Engineer: The target is a polyketide cyclase from Actinomycetota, possibly just one domain, and the binder is a nanobody, numbered sequentially along its chain.

Target: MRTLASVTRESSASPSAFYARWVDHDSWREWSPDTEWARVEGEVRRGARGILKPVGGPRTAFEISELEPDRVYTDVSRMPGARLTFRHEVEPTPGGSRLTVLVTLEGPLSWLWARTAFAGFERSVPADLDRLVALVEAVHAR

Starting nanobody: DVQLQASGGGSVQAGGSLRLSCVASQNVSSLDVIGWYRQVPGSQRERVALIFKDRIGYAGSVEGRFTISRDNAKNSIYLQMNNLKPEDSAVYYCRAISNGSYWGQGTQVTVSS

A model of the two together, with the target as the first chain:
């Protein structure tokens, strides 16, 4: 297993505001510019399946592997020889929220994916989290 | 990488005005997020104002008194601060987010009663 990114941020916004964005797949392109679109078939629930279309890449199937309202959202994407896991966690703090995003890669070809398609995640994943925090704070600071 | 150069801090009496400026090393129109944060000693940086694409958000404590703006031709962002209060005293930082998160150096604002 390889860790591609591990990032923690704090925000004045509530945990529910972040969770609402994670389960609203249509909104992902607002804060993740590398995402053209994402959608889930049927209800958003643990075990739900979806398709993510990255900018400049093929459609990728994913599954929601962990889902705890206002706390945890995890998706797992499958590709040839590897699985990519994004674990999103938010916990309450006296000032609002603490967010953690952990991106891991496993499988026999994970070394190849880490050097190619996912080589930039150590920079782009923190930037995506910073955009999400900025978006939520802009909407909820009114 | 984006380099940010902030200026315009100073000392004023309560009720006064200041305008902060921040010059970016690349086109501000290409930045996803631009904004101003402030920090008093012993506290975390707090958001003052930001532009997220076409949205502008203000901290509740400054709404109606502060205005964030940008000038794409000069690659600059501004914070117009009116009706300043002693509690606005802090070090102010500009920030940009693109392929990473970038901060300018701080500029001190001091408001005396």

Where is the site?

Analyst: Mainly on the target's helical stretch from R123 to V139, plus E30 and W31, where charged and nonpolar side chains mix. Every structure and binding change here is a computational prediction, not an observation.

Engineer: The first step swaps binder F52->E and Y58->V. In CDR2, F52 rests against target R131, A134 and L135, while Y58 grazes A141. What happens?

Analyst: Predicted binding is greatly reduced, with no reliable pose. A charge probably suits that largely nonpolar patch poorly.

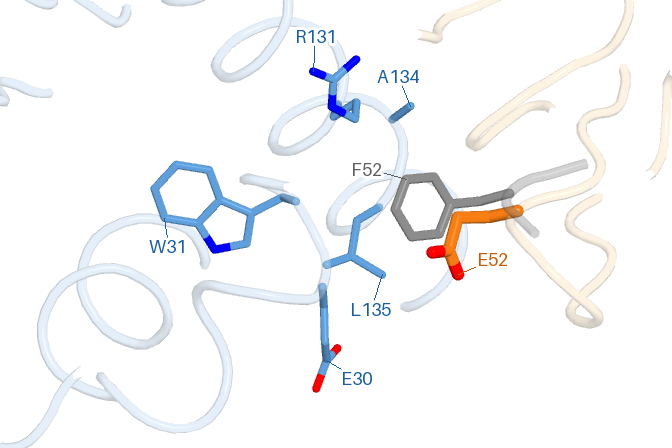
F52->E near target R131, A134 and L135, with the old side chain gray, the new orange and the target blue. The close-ups each come from a single predicted structure, whose polar contacts are dashed; the description keeps to bonds found in a majority of the models.

Engineer: What about K53->Y, Y58->V and Y102->V? K53 hydrogen-bonds to the target's E30 backbone, and Y102 to its R123.

Analyst: The design ranks far worse and has no dependable placement. Losing both hydrogen bonds may contribute.

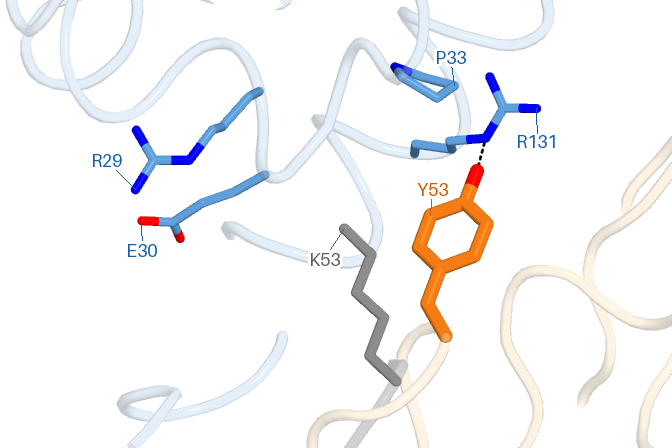
K53->Y near target R29 and E30.

Engineer: Next come F52->Y, K53->N and, in CDR3, N99->R. N99 only brushes target R123, A127 and R131.

Analyst: It is predicted to bind worse, with an uncertain pose. Arginine might repel those target arginines, but two established contacts change too.

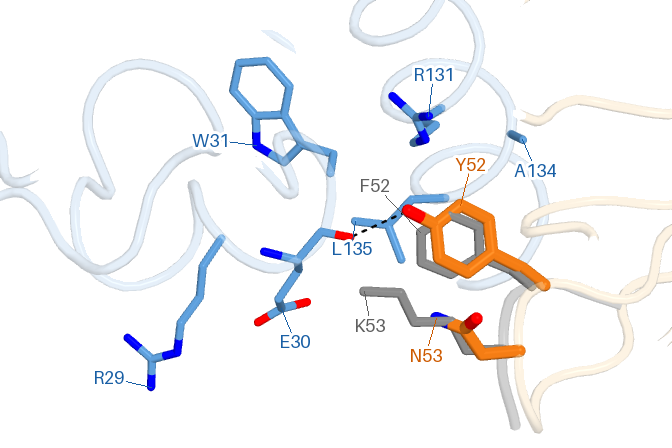
F52->Y and K53->N near target E30, W31 and R131.

Engineer: And D32->N with F52->S? D32, in CDR1, forms a salt bridge with target R131.

Analyst: The modelled interface deteriorates sharply, leaving no trustworthy pose. The binder plausibly loses both the charge and the ring that hold R131.

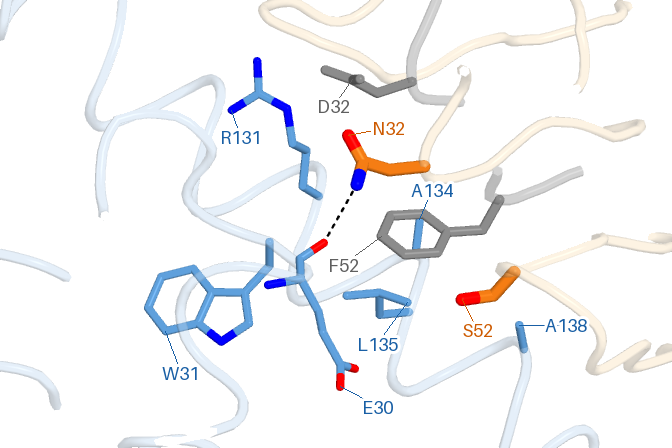
F52->S and D32->N near target R131 and L135.

Engineer: How do F52->I, R95->Y and N99->W fare? R95, in CDR3, pairs with target D130.

Analyst: They rank worse, without a convincing placement. Isoleucine stays nonpolar but lacks a flat face, and tyrosine cannot form the salt bridge, so either could matter.

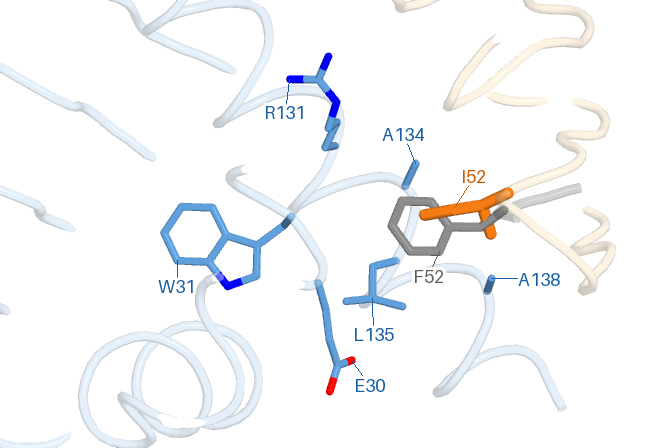
F52->I near target R131, A134 and L135.

Engineer: Consider F52->H, Y58->H and I97->T. I97 lies against target D130 and R131.

Analyst: Predicted binding is much reduced, and the pose is unresolved. Making 52 and 97 more polar may cost nonpolar packing.

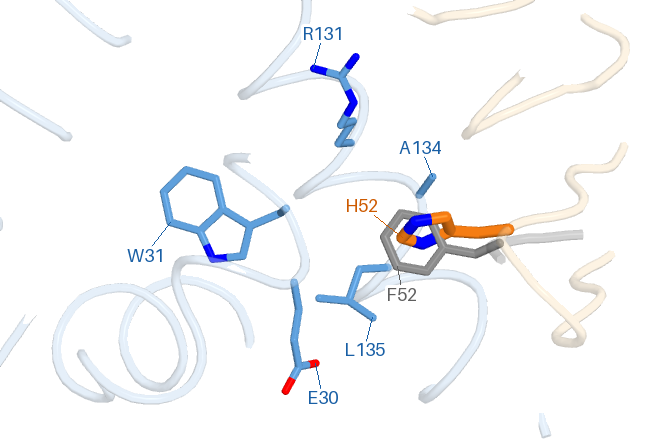
F52->H near target W31, R131 and L135.

Engineer: What of G57->M and N99->D? G57 skims target A138, and N99 lies loosely by R123.

Analyst: The modelled interface improves, making this the parent sequence. D99 forms a salt bridge with target R123, and M57 packs against A138, although binder V33 and L50 lose their packing. The new charge pair may help, but neither swap is isolated.

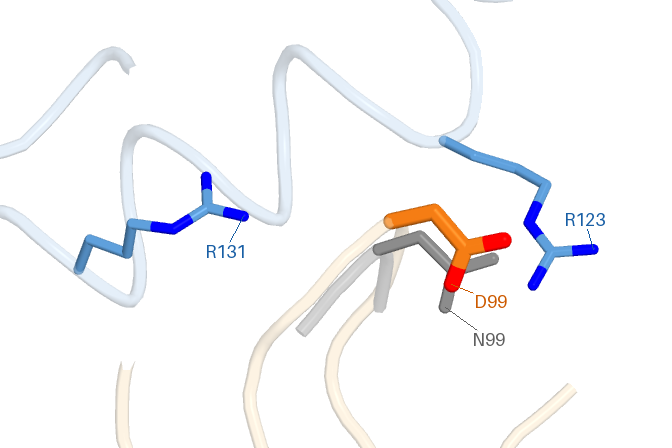
N99->D near target R123 and R131.

Engineer: Now R55->I, M57->G and S98->Q. R55 lightly contacts target E30, L135 and V139, M57 covers A138, and S98's backbone hydrogen-bonds to R131.

Analyst: This is predicted to bind better and becomes the parent sequence. I55 takes over packing against target A138, binder V33 and L50 regain A134, and Q98 keeps the backbone bond. Isoleucine may cover this nonpolar area without displacing its neighbors.

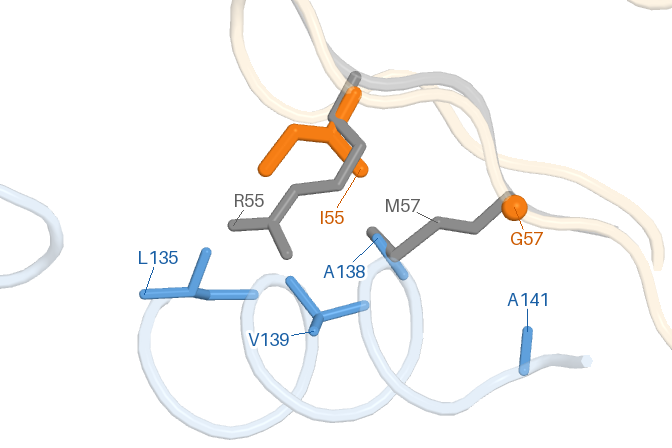
R55->I and M57->G, superimposed near target L135, A138 and V139.

Engineer: Take V33->M, Q98->E and D99->V. V33 touches target A134, Q98 bonds to R131, and D99 pairs with R123.

Analyst: Together they are predicted to weaken binding greatly, and no clear pose emerges. Methionine may crowd A134, while valine gives up the salt bridge.

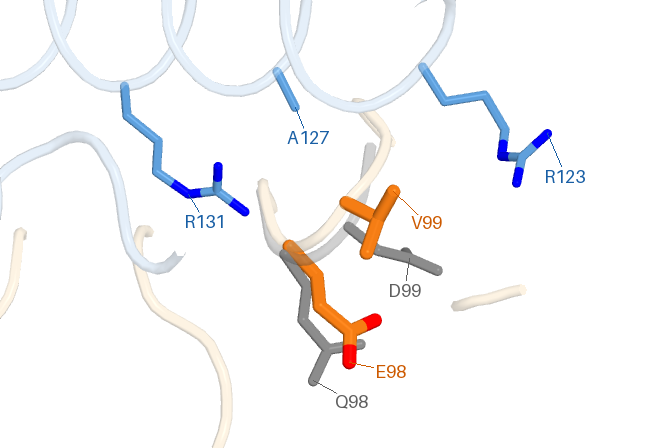
D99->V and Q98->E near target R123, A127 and R131.

Engineer: What do R95->Y, I97->L and S101->T do? All three original residues contact target D130, S101 only faintly, and I97 also meets R131.

Analyst: The variant ranks far worse, with its placement in doubt. The latter two swaps are conservative, so I suspect the lost R95 salt bridge, though shape could matter.

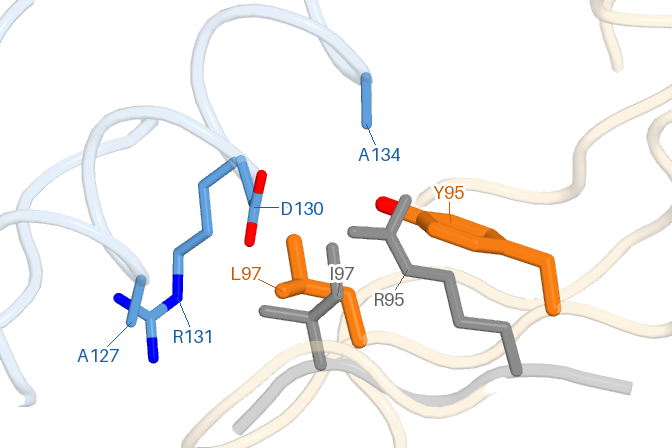
I97->L and R95->Y near target D130 and R131.

Engineer: Then there are I34->V, D54->T and Y58->T. I34 and D54 have no lasting target contact, and Y58 just reaches A141.

Analyst: Predicted binding is improved, and all three enter the parent sequence. V34 and T54 still lack steady contacts, and T58 remains marginal, so the contacts don't explain the gain.

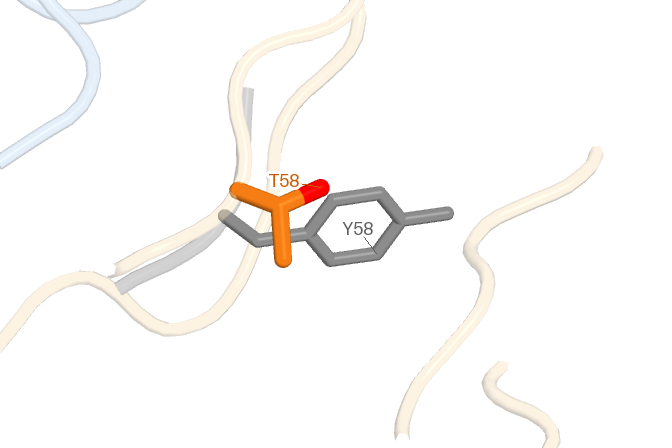
Y58->T, with no target residue close enough to draw.

Engineer: How about L50->F, T58->M and G100->L? L50 sits against target A134 and A138, T58 grazes A141, and G100 brushes A127.

Analyst: The modelled interface deteriorates badly, with no settled pose. All three add bulk, and a ring at 50 may not fit against the helix.

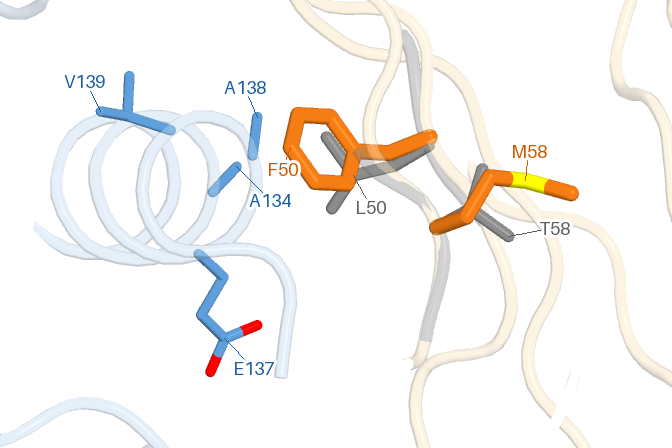
L50->F and T58->M, superimposed near target A134, E137 and A138.

Engineer: Suppose D32->N comes with I56->L. D32 pairs with target R131, while I56 hardly reaches A138.

Analyst: It is predicted to bind far worse, with no reliable placement. Asparagine keeps roughly the shape without the charge, and its companion swap is mild, which points toward the salt bridge.

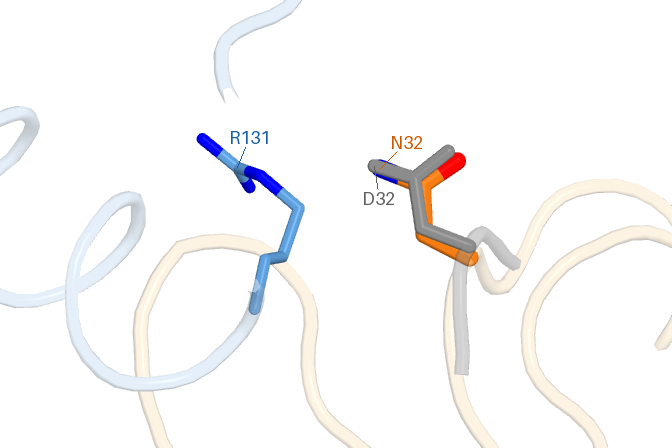
D32->N beside target R131.

Engineer: And F52->L, R95->T and S101->I? F52 now also contacts target W31, while R95 pairs with D130 and S101 skims it.

Analyst: That ranks much worse, and the pose is uncertain. The aromatic packing and charge pair go together, so either loss could be responsible.

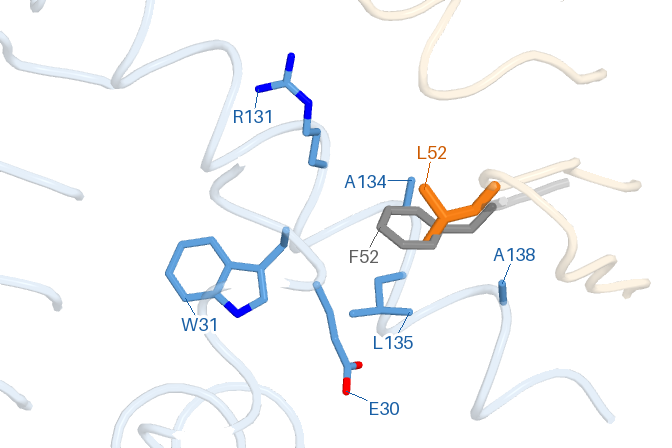
F52->L near target W31, R131 and L135.

Engineer: What if I55->R, Q98->S and D99->N restore the starting residues? I55 covers target A138, Q98 bonds to R131, and D99 now only brushes R123 and A127.

Analyst: Predicted binding is reduced. R55 pairs with target E30 and packs against V139, but approaches the positive R21. S98 keeps the backbone bond, and N99 makes only light contacts. Repulsion and lost A138 packing may outweigh the new salt bridge.

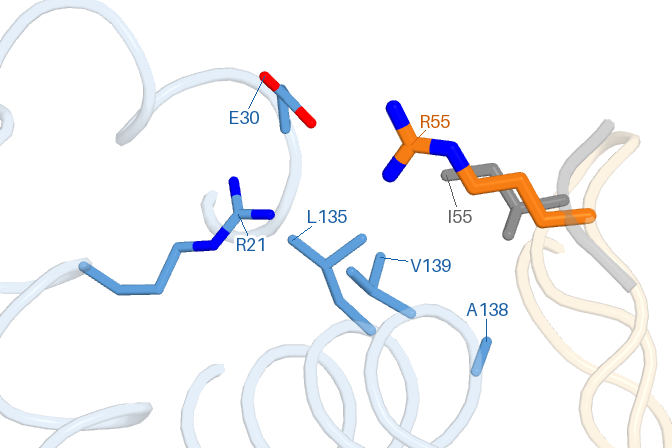
I55->R near target R21, E30 and V139.

Engineer: Where do V34->M, F52->Y and T58->Y lead? V34 has no steady contact, F52 lies between target W31 and the helix, and T58 grazes A141.

Analyst: The design ranks far worse, without a dependable pose. Tyrosine's hydroxyl may fit poorly at 52, but the other swaps also alter two positions from an earlier gain.

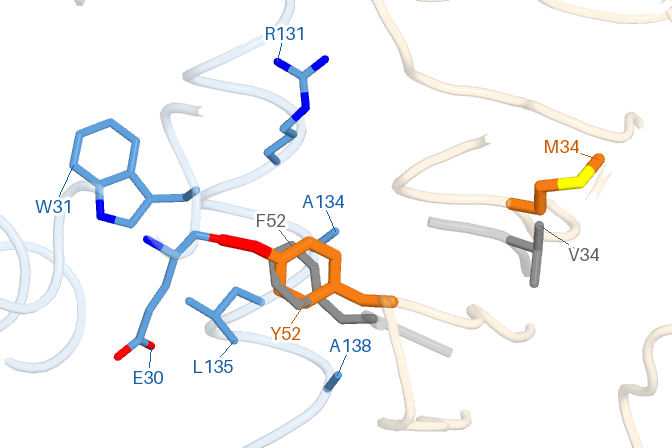
F52->Y and V34->M, with target W31, R131 and L135.

Engineer: What about F52->W, I97->M and S101->R? F52 fills that same patch, I97 rests against target D130, and S101 barely reaches it.

Analyst: They are predicted to weaken binding sharply, leaving the placement unclear. Tryptophan may be too large, although the CDR3 swaps could contribute.

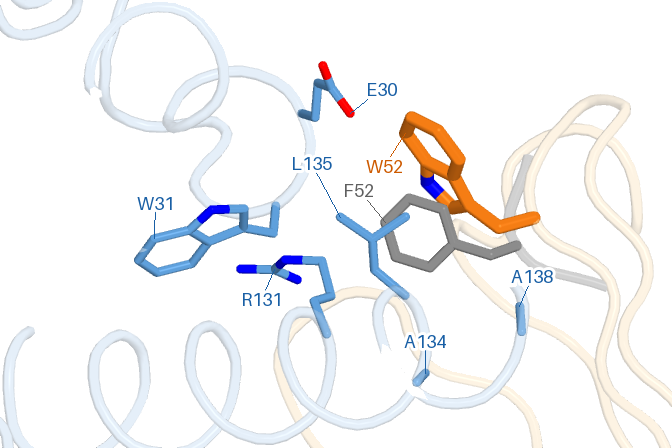
F52->W, superimposed near target W31, R131 and L135.

Engineer: Which design comes out best?

Analyst: The parent sequence carrying I34->V, D54->T, R55->I, Y58->T, S98->Q and N99->D. It ranks far better than the start, with moderate confidence in its modelled interface.

Final nanobody: DVQLQASGGGSVQAGGSLRLSCVASQNVSSLDVVGWYRQVPGSQRERVALIFKTIIGTAGSVEGRFTISRDNAKNSIYLQMNNLKPEDSAVYYCRAIQDGSYWGQGTQVTVSS

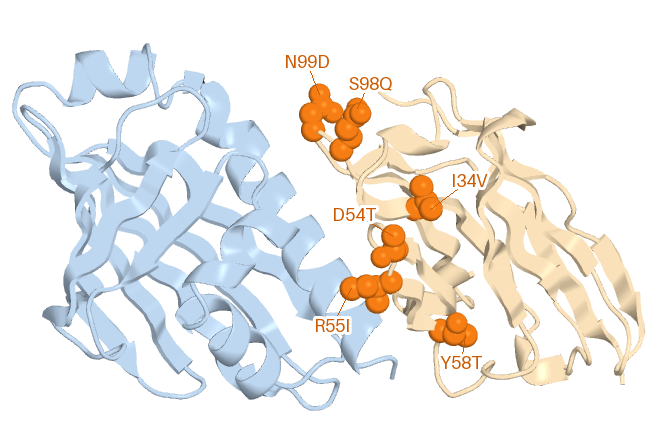
The final complex, target pale blue and binder pale orange, with side chains that differ from the start as orange spheres.

Engineer: So what does this target want from a binder?

Analyst: The predictions favor a nonpolar center with well-placed charges around it. Binder F52 covers target W31, R131, A134 and L135, while the aliphatic V33, L50 and I55 cover A134 and A138, and I97 rests against D130. Binder D32, R95 and R47 pair with target R131, D130 and E137, respectively. Binder K53 hydrogen-bonds to the target's E30 backbone, and the backbone of Q98 to R131. Aspartate at 99 accompanies a gain, though its salt bridge doesn't persist.

They disfavor replacing F52, neutralizing 32 or 95, adding bulk at 33 or 50, and placing a positive charge at 55 near target R21. Since every step combines swaps, these preferences for single positions remain inferences.